User: The target is a uracil-DNA glycosylase sequence from Streptosporangiaceae: MLRDPNICDACARLRLRRNREAATSLDLWIPHCEAFPDRVPDEIFLGGFDHRAAYPGDGGIRFAPREGAEDALRLYEERIGAV
The starting binder is this nanobody: QVQLVESGGGLVQPGGSLRLSCAASGRTFLGYTNLVLAWFRQAPGQGLEAVATIPRIQPDTYYADSVKGRFTISRDNSKNTLYLQMNSLRAEDTAVYYCAAFRPLTRLDSYWGQGTLVTVSS

The two are predicted to dock like this:
């Protein structure tokens, strides 16, 4: 079972930037935020690390819930709790 | 789950216009806001080409060089609908056009419509 939501789905800090050096359509948009101005680490964005916990290099900046993200958080919690 | 349904394809003369629509539904689509919305196309004998993309959470856009200035991607979040306005159509634009939604950097959790045919011919 793939982990559909990552915690960044519900984060107020998430932004996407254009990747001018994209090799494929998948690389056109790069996730970044205040904690990781260049790129959110793959362990967080793709690998399921829950950034409510500290991650090296985040400067103490962690997940902050986005207004209106209640459904995204609920879906996330359902997925990480499914065992 | 996500359901994407395209409409608006058809036959049009060179220089003409069409507007494609993609209606999105499903609890997963409503809850996941970091998705990138996209139109892809596939011409006969060709691979898939990303025509235009727009993040769900931002107004920024991407266009393939072949369509810049002629095509406009837009979305109406209140209707969960993605649009592609195609102007100044050329024979080379003939293709099946697919609506898609995906998370950046991965095809995991990607969602695709069934496609709508656009034919540009005299």
């Amino acid at each position: 079972m793939l982990r559909d939501p990552n915690i960044c789905d519900a984060c107020a800090r998430l932004r996407l930037r254009r990747n001018r050096e994209a090799a494929t359509s998948l690389d056109l948009w790069i996730p970044h935020c205040e904690a990781f101005p260049d790129r959110v680490p793959d362990e967080i964005f793709l690998g399921g690390f829950d950034h409510r916990a500290a991650y090296p290099g985040d400067g103490g900046i962690r997940f902050a819930p986005r207004e209106g993200a209640e459904d995204a958080l609920r879906l996330y919690e359902e997925r990480i709790g499914a065992v | 789950q996500v359901q994407l349904v395209e409409s608006g394809g058809g036959l049009v003369q060179p220089g003409g216009s069409l507007r494609l629509s993609c209606a999105a539904s499903g609890r997963t689509f409503l809850g996941y806001t970091n998705l990138v919305l996209a139109w892809f196309r596939q011409a006969p004998g060709q691979g898939l080409e990303a025509v235009a993309t727009i993040p769900r959470i931002q107004p920024d856009t991407y266009y393939a060089d072949s369509v810049k200035g002629r095509f406009t991607i837009s979305r109406d979040n209140s209707k969960n609908t993605l649009y592609l306005q195609m102007n100044s159509l050329r024979a080379e634009d003939t293709a099946v056009y697919y609506c898609a939604a995906f998370r950046p950097l991965t095809r995991l959790d990607s969602y695709w419509g069934q496609g709508t045919l656009v034919t540009v011919s005299s």
Where do they meet?

Expert: The binder's CDR1 loop lies against target D9, R66 and L75, CDR2 covers target L16, R18 and W29, and CDR3 reaches target L26, F45, L46 and the N-terminus. Numbering runs sequentially along each chain, without an antibody scheme. All structures and binding changes here are computed, and none is confirmed by measurement.

User: What does G31→L + N34→S do in CDR1?

Expert: Binder G31 only grazes target D71, A72 and L75, while N34 hydrogen-bonds to target D9 and touches L14. Predicted binding is improved, making this the best design so far. L31 rests on those three helical residues, and S34 meets target F45 and bonds to D9 through both backbone and side chain, though binder T33 loses its bond to target R66. Added nonpolar contact and a closer fit at D9 may both contribute.

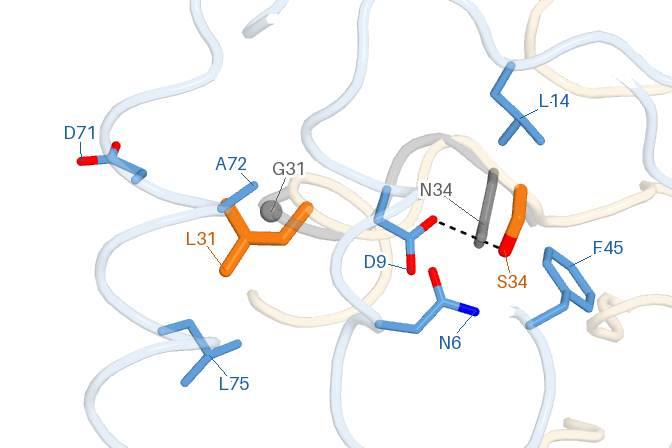
G31→L + N34→S near target D9, F45, D71, A72 and L75, with old side chains gray, new ones orange and target residues blue. Throughout, dashed lines are the polar contacts of just the one model drawn; some don't hold up in repeat predictions, and the text doesn't count them.

User: With those carried forward, what about Q58→Y + L105→V?

Expert: Binder Q58 hydrogen-bonds to the target's L16 backbone, while L105 makes a backbone bond with target L26 and touches D27, P31 and L46. The pair is expected to reduce affinity and is dropped. Y58 bonds to the target's L14 backbone instead, and V105 touches target F45 and L46. Losing either original bond could be responsible.

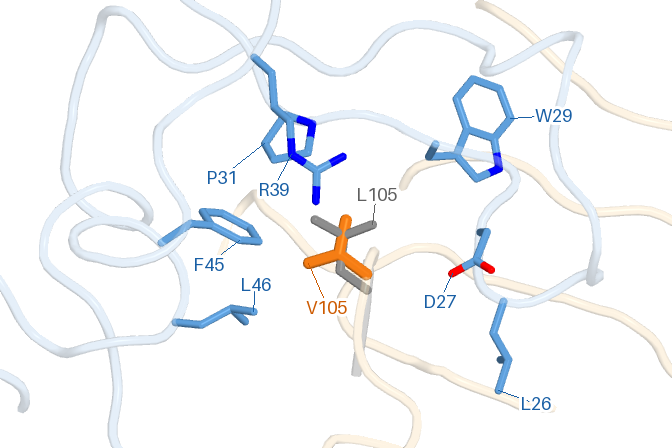
L105→V among target L26, D27, P31, F45 and L46.

User: And V36→M?

Expert: Binder V36 sits against target W29. With methionine, predicted binding is reduced, so valine stays. M36 still touches W29, so the contacts offer no clear cause; a longer, flexible chain may fit less well.

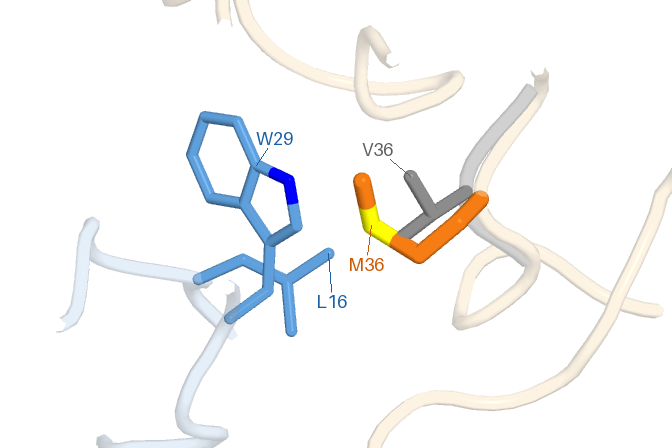
V36→M beside target L16 and W29.

User: How does L31→G + L108→Y fare?

Expert: Binder L31 covers target D71, A72 and L75, while L108 touches target M1 and bonds through its backbone to R3. Predicted binding is essentially unchanged, and neither substitution is kept. G31 makes little contact, and Y108 lies against target M1 and R3. A loss and a gain might cancel, but this design cannot separate them.

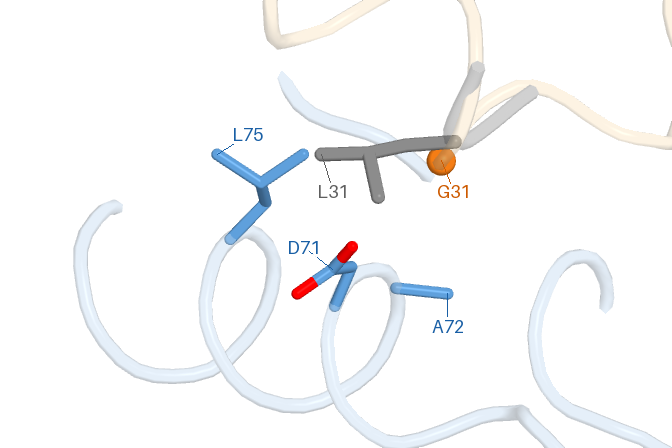
L31→G facing target D71, A72 and L75.

User: What happens with Y32→I?

Expert: Binder Y32 touches target R3, D4, P5 and D9, hydrogen-bonding to the backbones of R3 and D4. Isoleucine is expected to enhance affinity and joins the best design so far. It retains contact with D4, P5 and D9 without those bonds, suggesting that a compact hydrophobic side chain suits this spot better than the large ring.

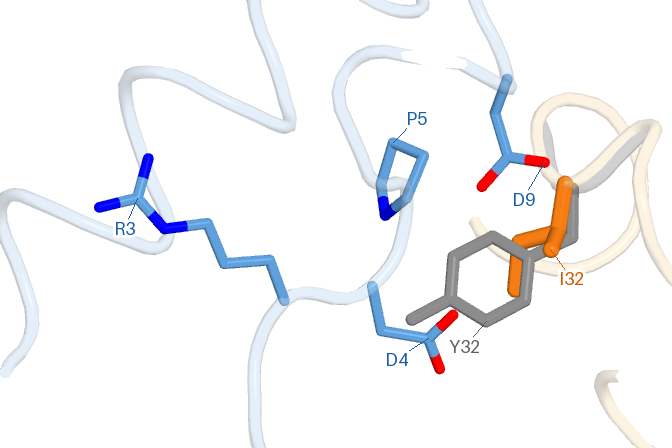
Y32→I beside target R3, D4, P5 and D9.

User: What about V36→L on that design?

Expert: Valine's partner is still target W29. Leucine reduces predicted binding and is set aside. It reaches target L16 as well as W29, but binder T33 loses contact with target R66, so the extra bulk may displace CDR1.

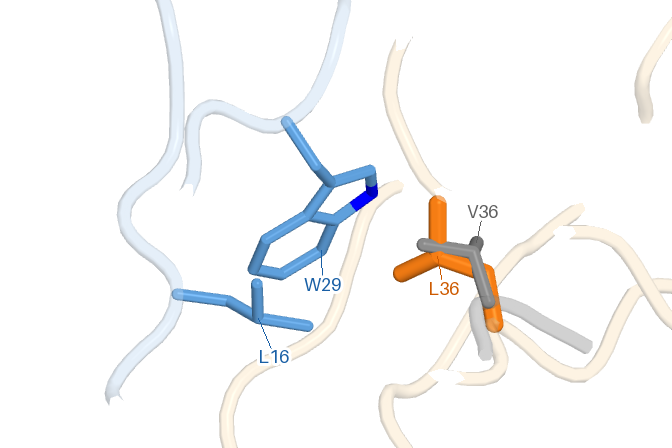
V36→L next to target L16 and W29.

User: And T33→R?

Expert: Binder T33 hydrogen-bonds with target D9 and leans on R66. No appreciable change in affinity is predicted, so threonine remains. R33 keeps its own backbone bond to D9 and touches both residues, but brings a positive charge near R66. Attraction to D9 may offset that repulsion.

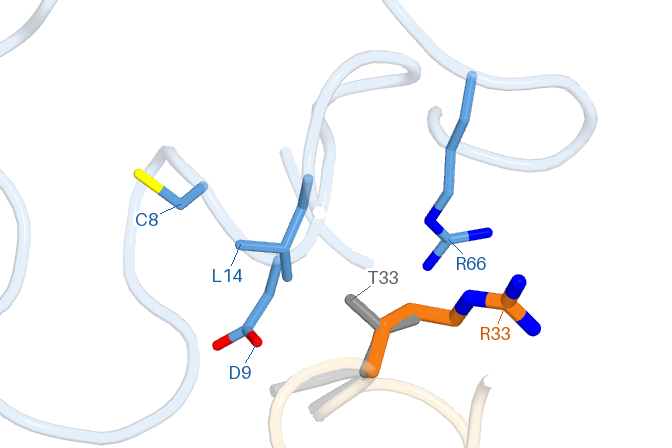
T33→R near target D9 and R66.

User: What does F29→Y + R107→P do?

Expert: Binder F29 has no persistent target contact, and R107 touches target L26. Predicted binding stays about the same, and the pair is not adopted. Y29 likewise finds no stable partner, while P107 still meets L26, a contact that apparently does not require arginine.

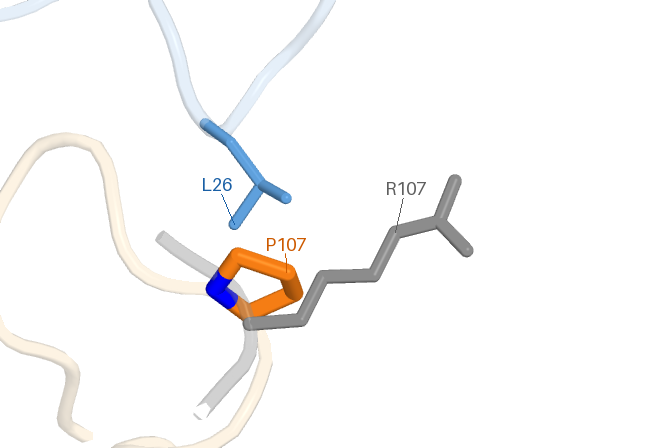
R107→P beside target L26.

User: How about Q58→R + D60→L in CDR2?

Expert: Binder Q58 bonds to the target's L16 backbone, and D60 rests against target W29. This design is expected to reduce affinity sharply and is discarded. The nanobody cannot be placed reliably, so its new contacts are unknown. Making CDR2 more positive near target R15 and R18 is one possible cause.

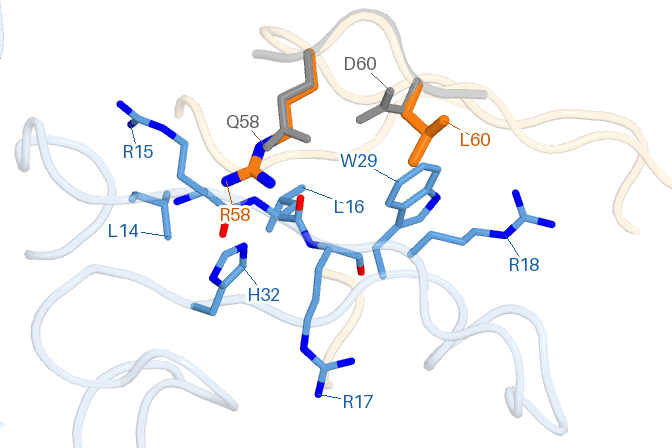
Q58→R + D60→L overlaid on the earlier design's pose, near target R15, L16, R18 and W29.

User: What does L31→G do alone?

Expert: Binder L31 now makes a backbone bond to target R66 besides covering D71, A72 and L75. Predicted binding is reduced, so leucine stays. Glycine only brushes target D9 and A72, and binder I32 and T33 lose contacts too. Leucine probably steadies CDR1 against the helix; earlier, the binder's Y108 or Y32 may have masked its removal.

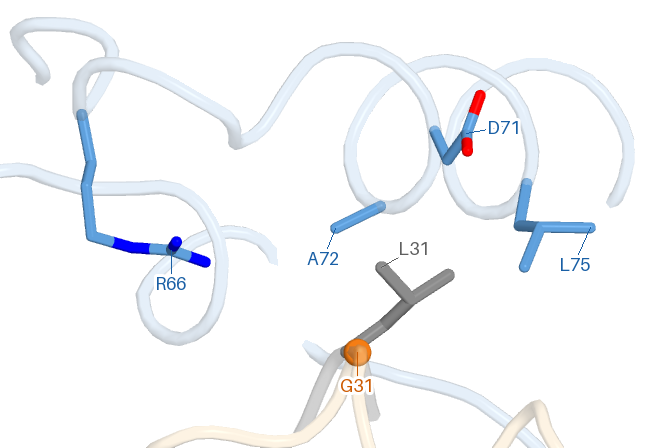
L31→G near target R66, D71, A72 and L75.

User: And V36→Y?

Expert: This replaces the valine against target W29 with an aromatic residue. Expected affinity falls, and the substitution is rejected. Y36 touches W29 and bonds to the target's L26 backbone, but binder T33 loses target R66 and binder L105 loses target D27. As with methionine and leucine, the side chain may be too large.

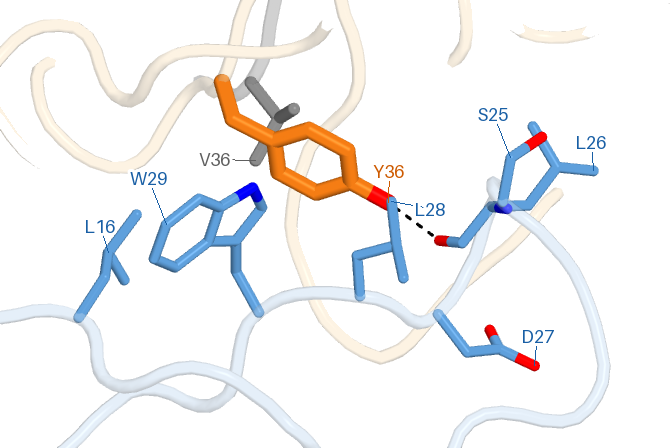
V36→Y among target L16, L26, D27 and W29.

User: What comes of P55→E + L108→M?

Expert: Binder P55 lies on target L16 and W29, while L108 just skims target M1. Together the substitutions reduce predicted binding, and neither is retained. E55 keeps proline's partners and M108 settles against M1, but binder Q58 loses its hold on L16. A charge on this hydrophobic patch, or lost proline rigidity, may unsettle CDR2, though the effect of M108 is not isolated.

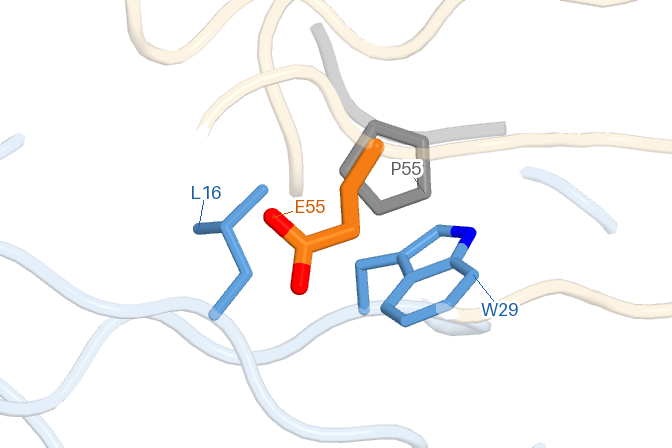
P55→E beside target L16 and W29.

User: What about S34→L + R103→Q?

Expert: Binder S34 hydrogen-bonds to target D9, R103 forms a salt bridge with it, and both touch target F45. Predicted binding is greatly reduced, so both originals stay. The nanobody shifts: L34 has no lasting contact, Q103 bonds to the target's R3 backbone, and L31 leaves the helix. Stripping D9 of these polar partners is the likely cause, though each substitution's share is unknown.

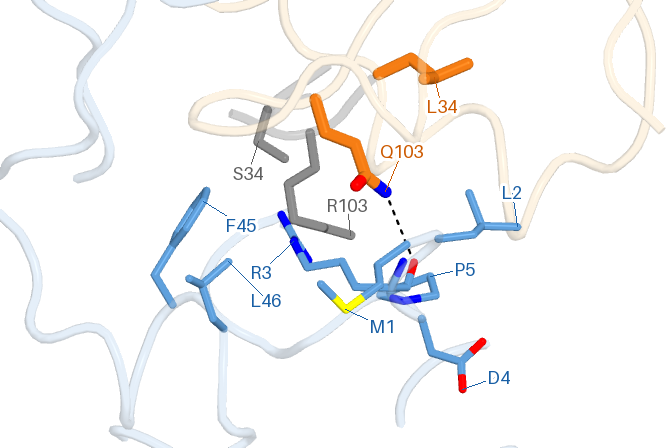
S34→L + R103→Q with target R3, D4, P5 and F45.

User: How does P104→A fare?

Expert: Binder P104 touches target L16, W29 and F45. Alanine leaves predicted binding about unchanged and is not carried forward. It touches only W29, suggesting that proline's other contacts add little.

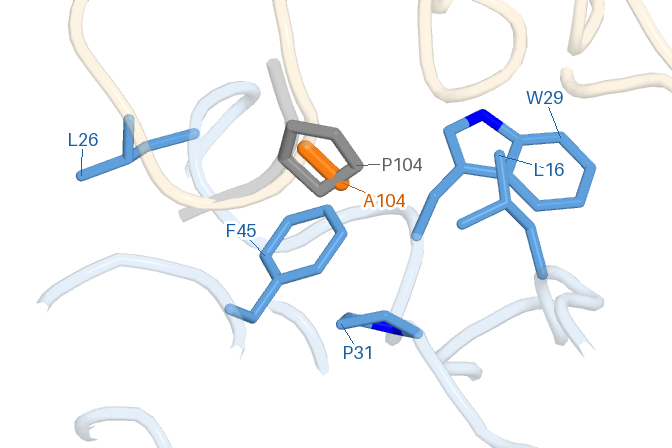
P104→A among target L16, W29 and F45.

User: And R107→E?

Expert: Binder R107 lies against target L26. The charge reversal is expected to enhance affinity, giving a new best design so far. E107 also touches L26, and binder I32 loses contact with target P5, so the contacts do not explain the gain. Longer-range electrostatics might contribute.

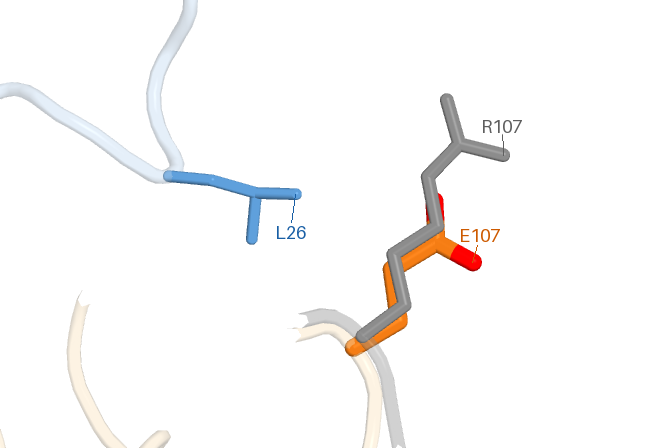
R107→E next to target L26.

User: What does T106→Y do?

Expert: Binder T106 rests on target L46. Predicted binding is reduced, and threonine is retained. Y106 touches target R3, F45 and L46 and bonds to N6 and the F45 backbone, but binder R103 no longer lies against N6 and F45. The ring may crowd out a more useful neighbor.

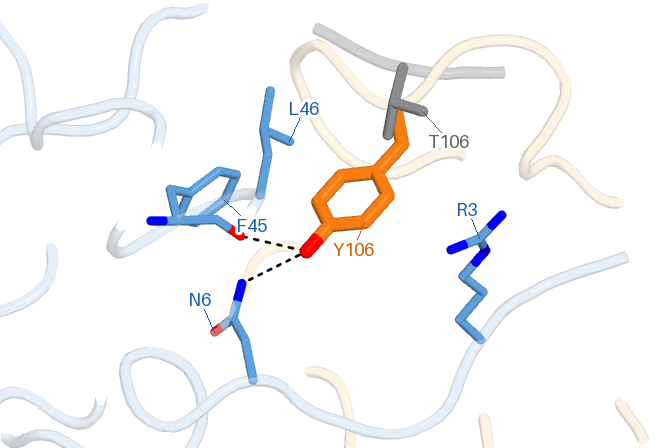
T106→Y among target R3, N6, F45 and L46.

User: Which design is best overall?

Expert: It carries G31→L + Y32→I + N34→S + R107→E: QVQLVESGGGLVQPGGSLRLSCAASGRTFLLITSLVLAWFRQAPGQGLEAVATIPRIQPDTYYADSVKGRFTISRDNSKNTLYLQMNSLRAEDTAVYYCAAFRPLTELDSYWGQGTLVTVSS
Its predicted binding is greatly improved over the start, and its interface is modelled with confidence.

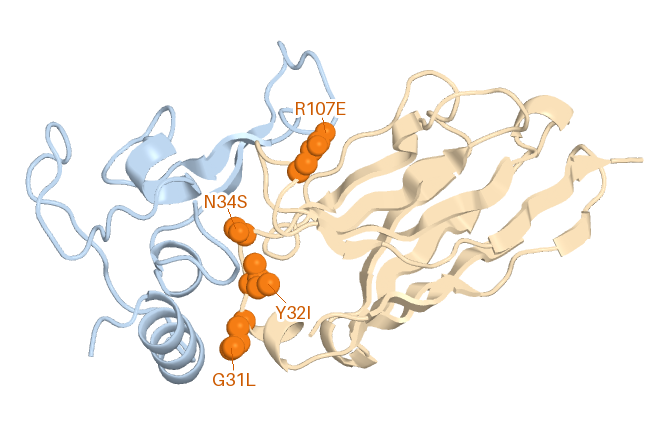
The whole final complex, with the target pale blue, the binder pale orange and side chains that differ from the start as orange spheres.

User: What does this target want from a binder?

Expert: In CDR1, the predictions favor leucine at binder position 31 against target D71, A72 and L75, and a compact hydrophobic residue at 32. Around target D9 they favor a small polar residue at binder 34 together with arginine at 103. The target's L16 and W29 patch is best served by binder V36, with P55, Q58 and D60 left in place, although those three change only in paired substitutions. In CDR3, the favored design keeps L105 backbone-bonded to target L26, with a small threonine at 106 and glutamate at 107. Binder positions 33 and 104 tolerate the replacements tried.

The predictions argue against larger side chains at 36, a bulky ring at 106, glycine alone at 31, a more positive 58 and 60 pair, and removing the polar partners of target D9. Extra contacts are no guarantee of better predicted affinity, especially when they displace existing ones.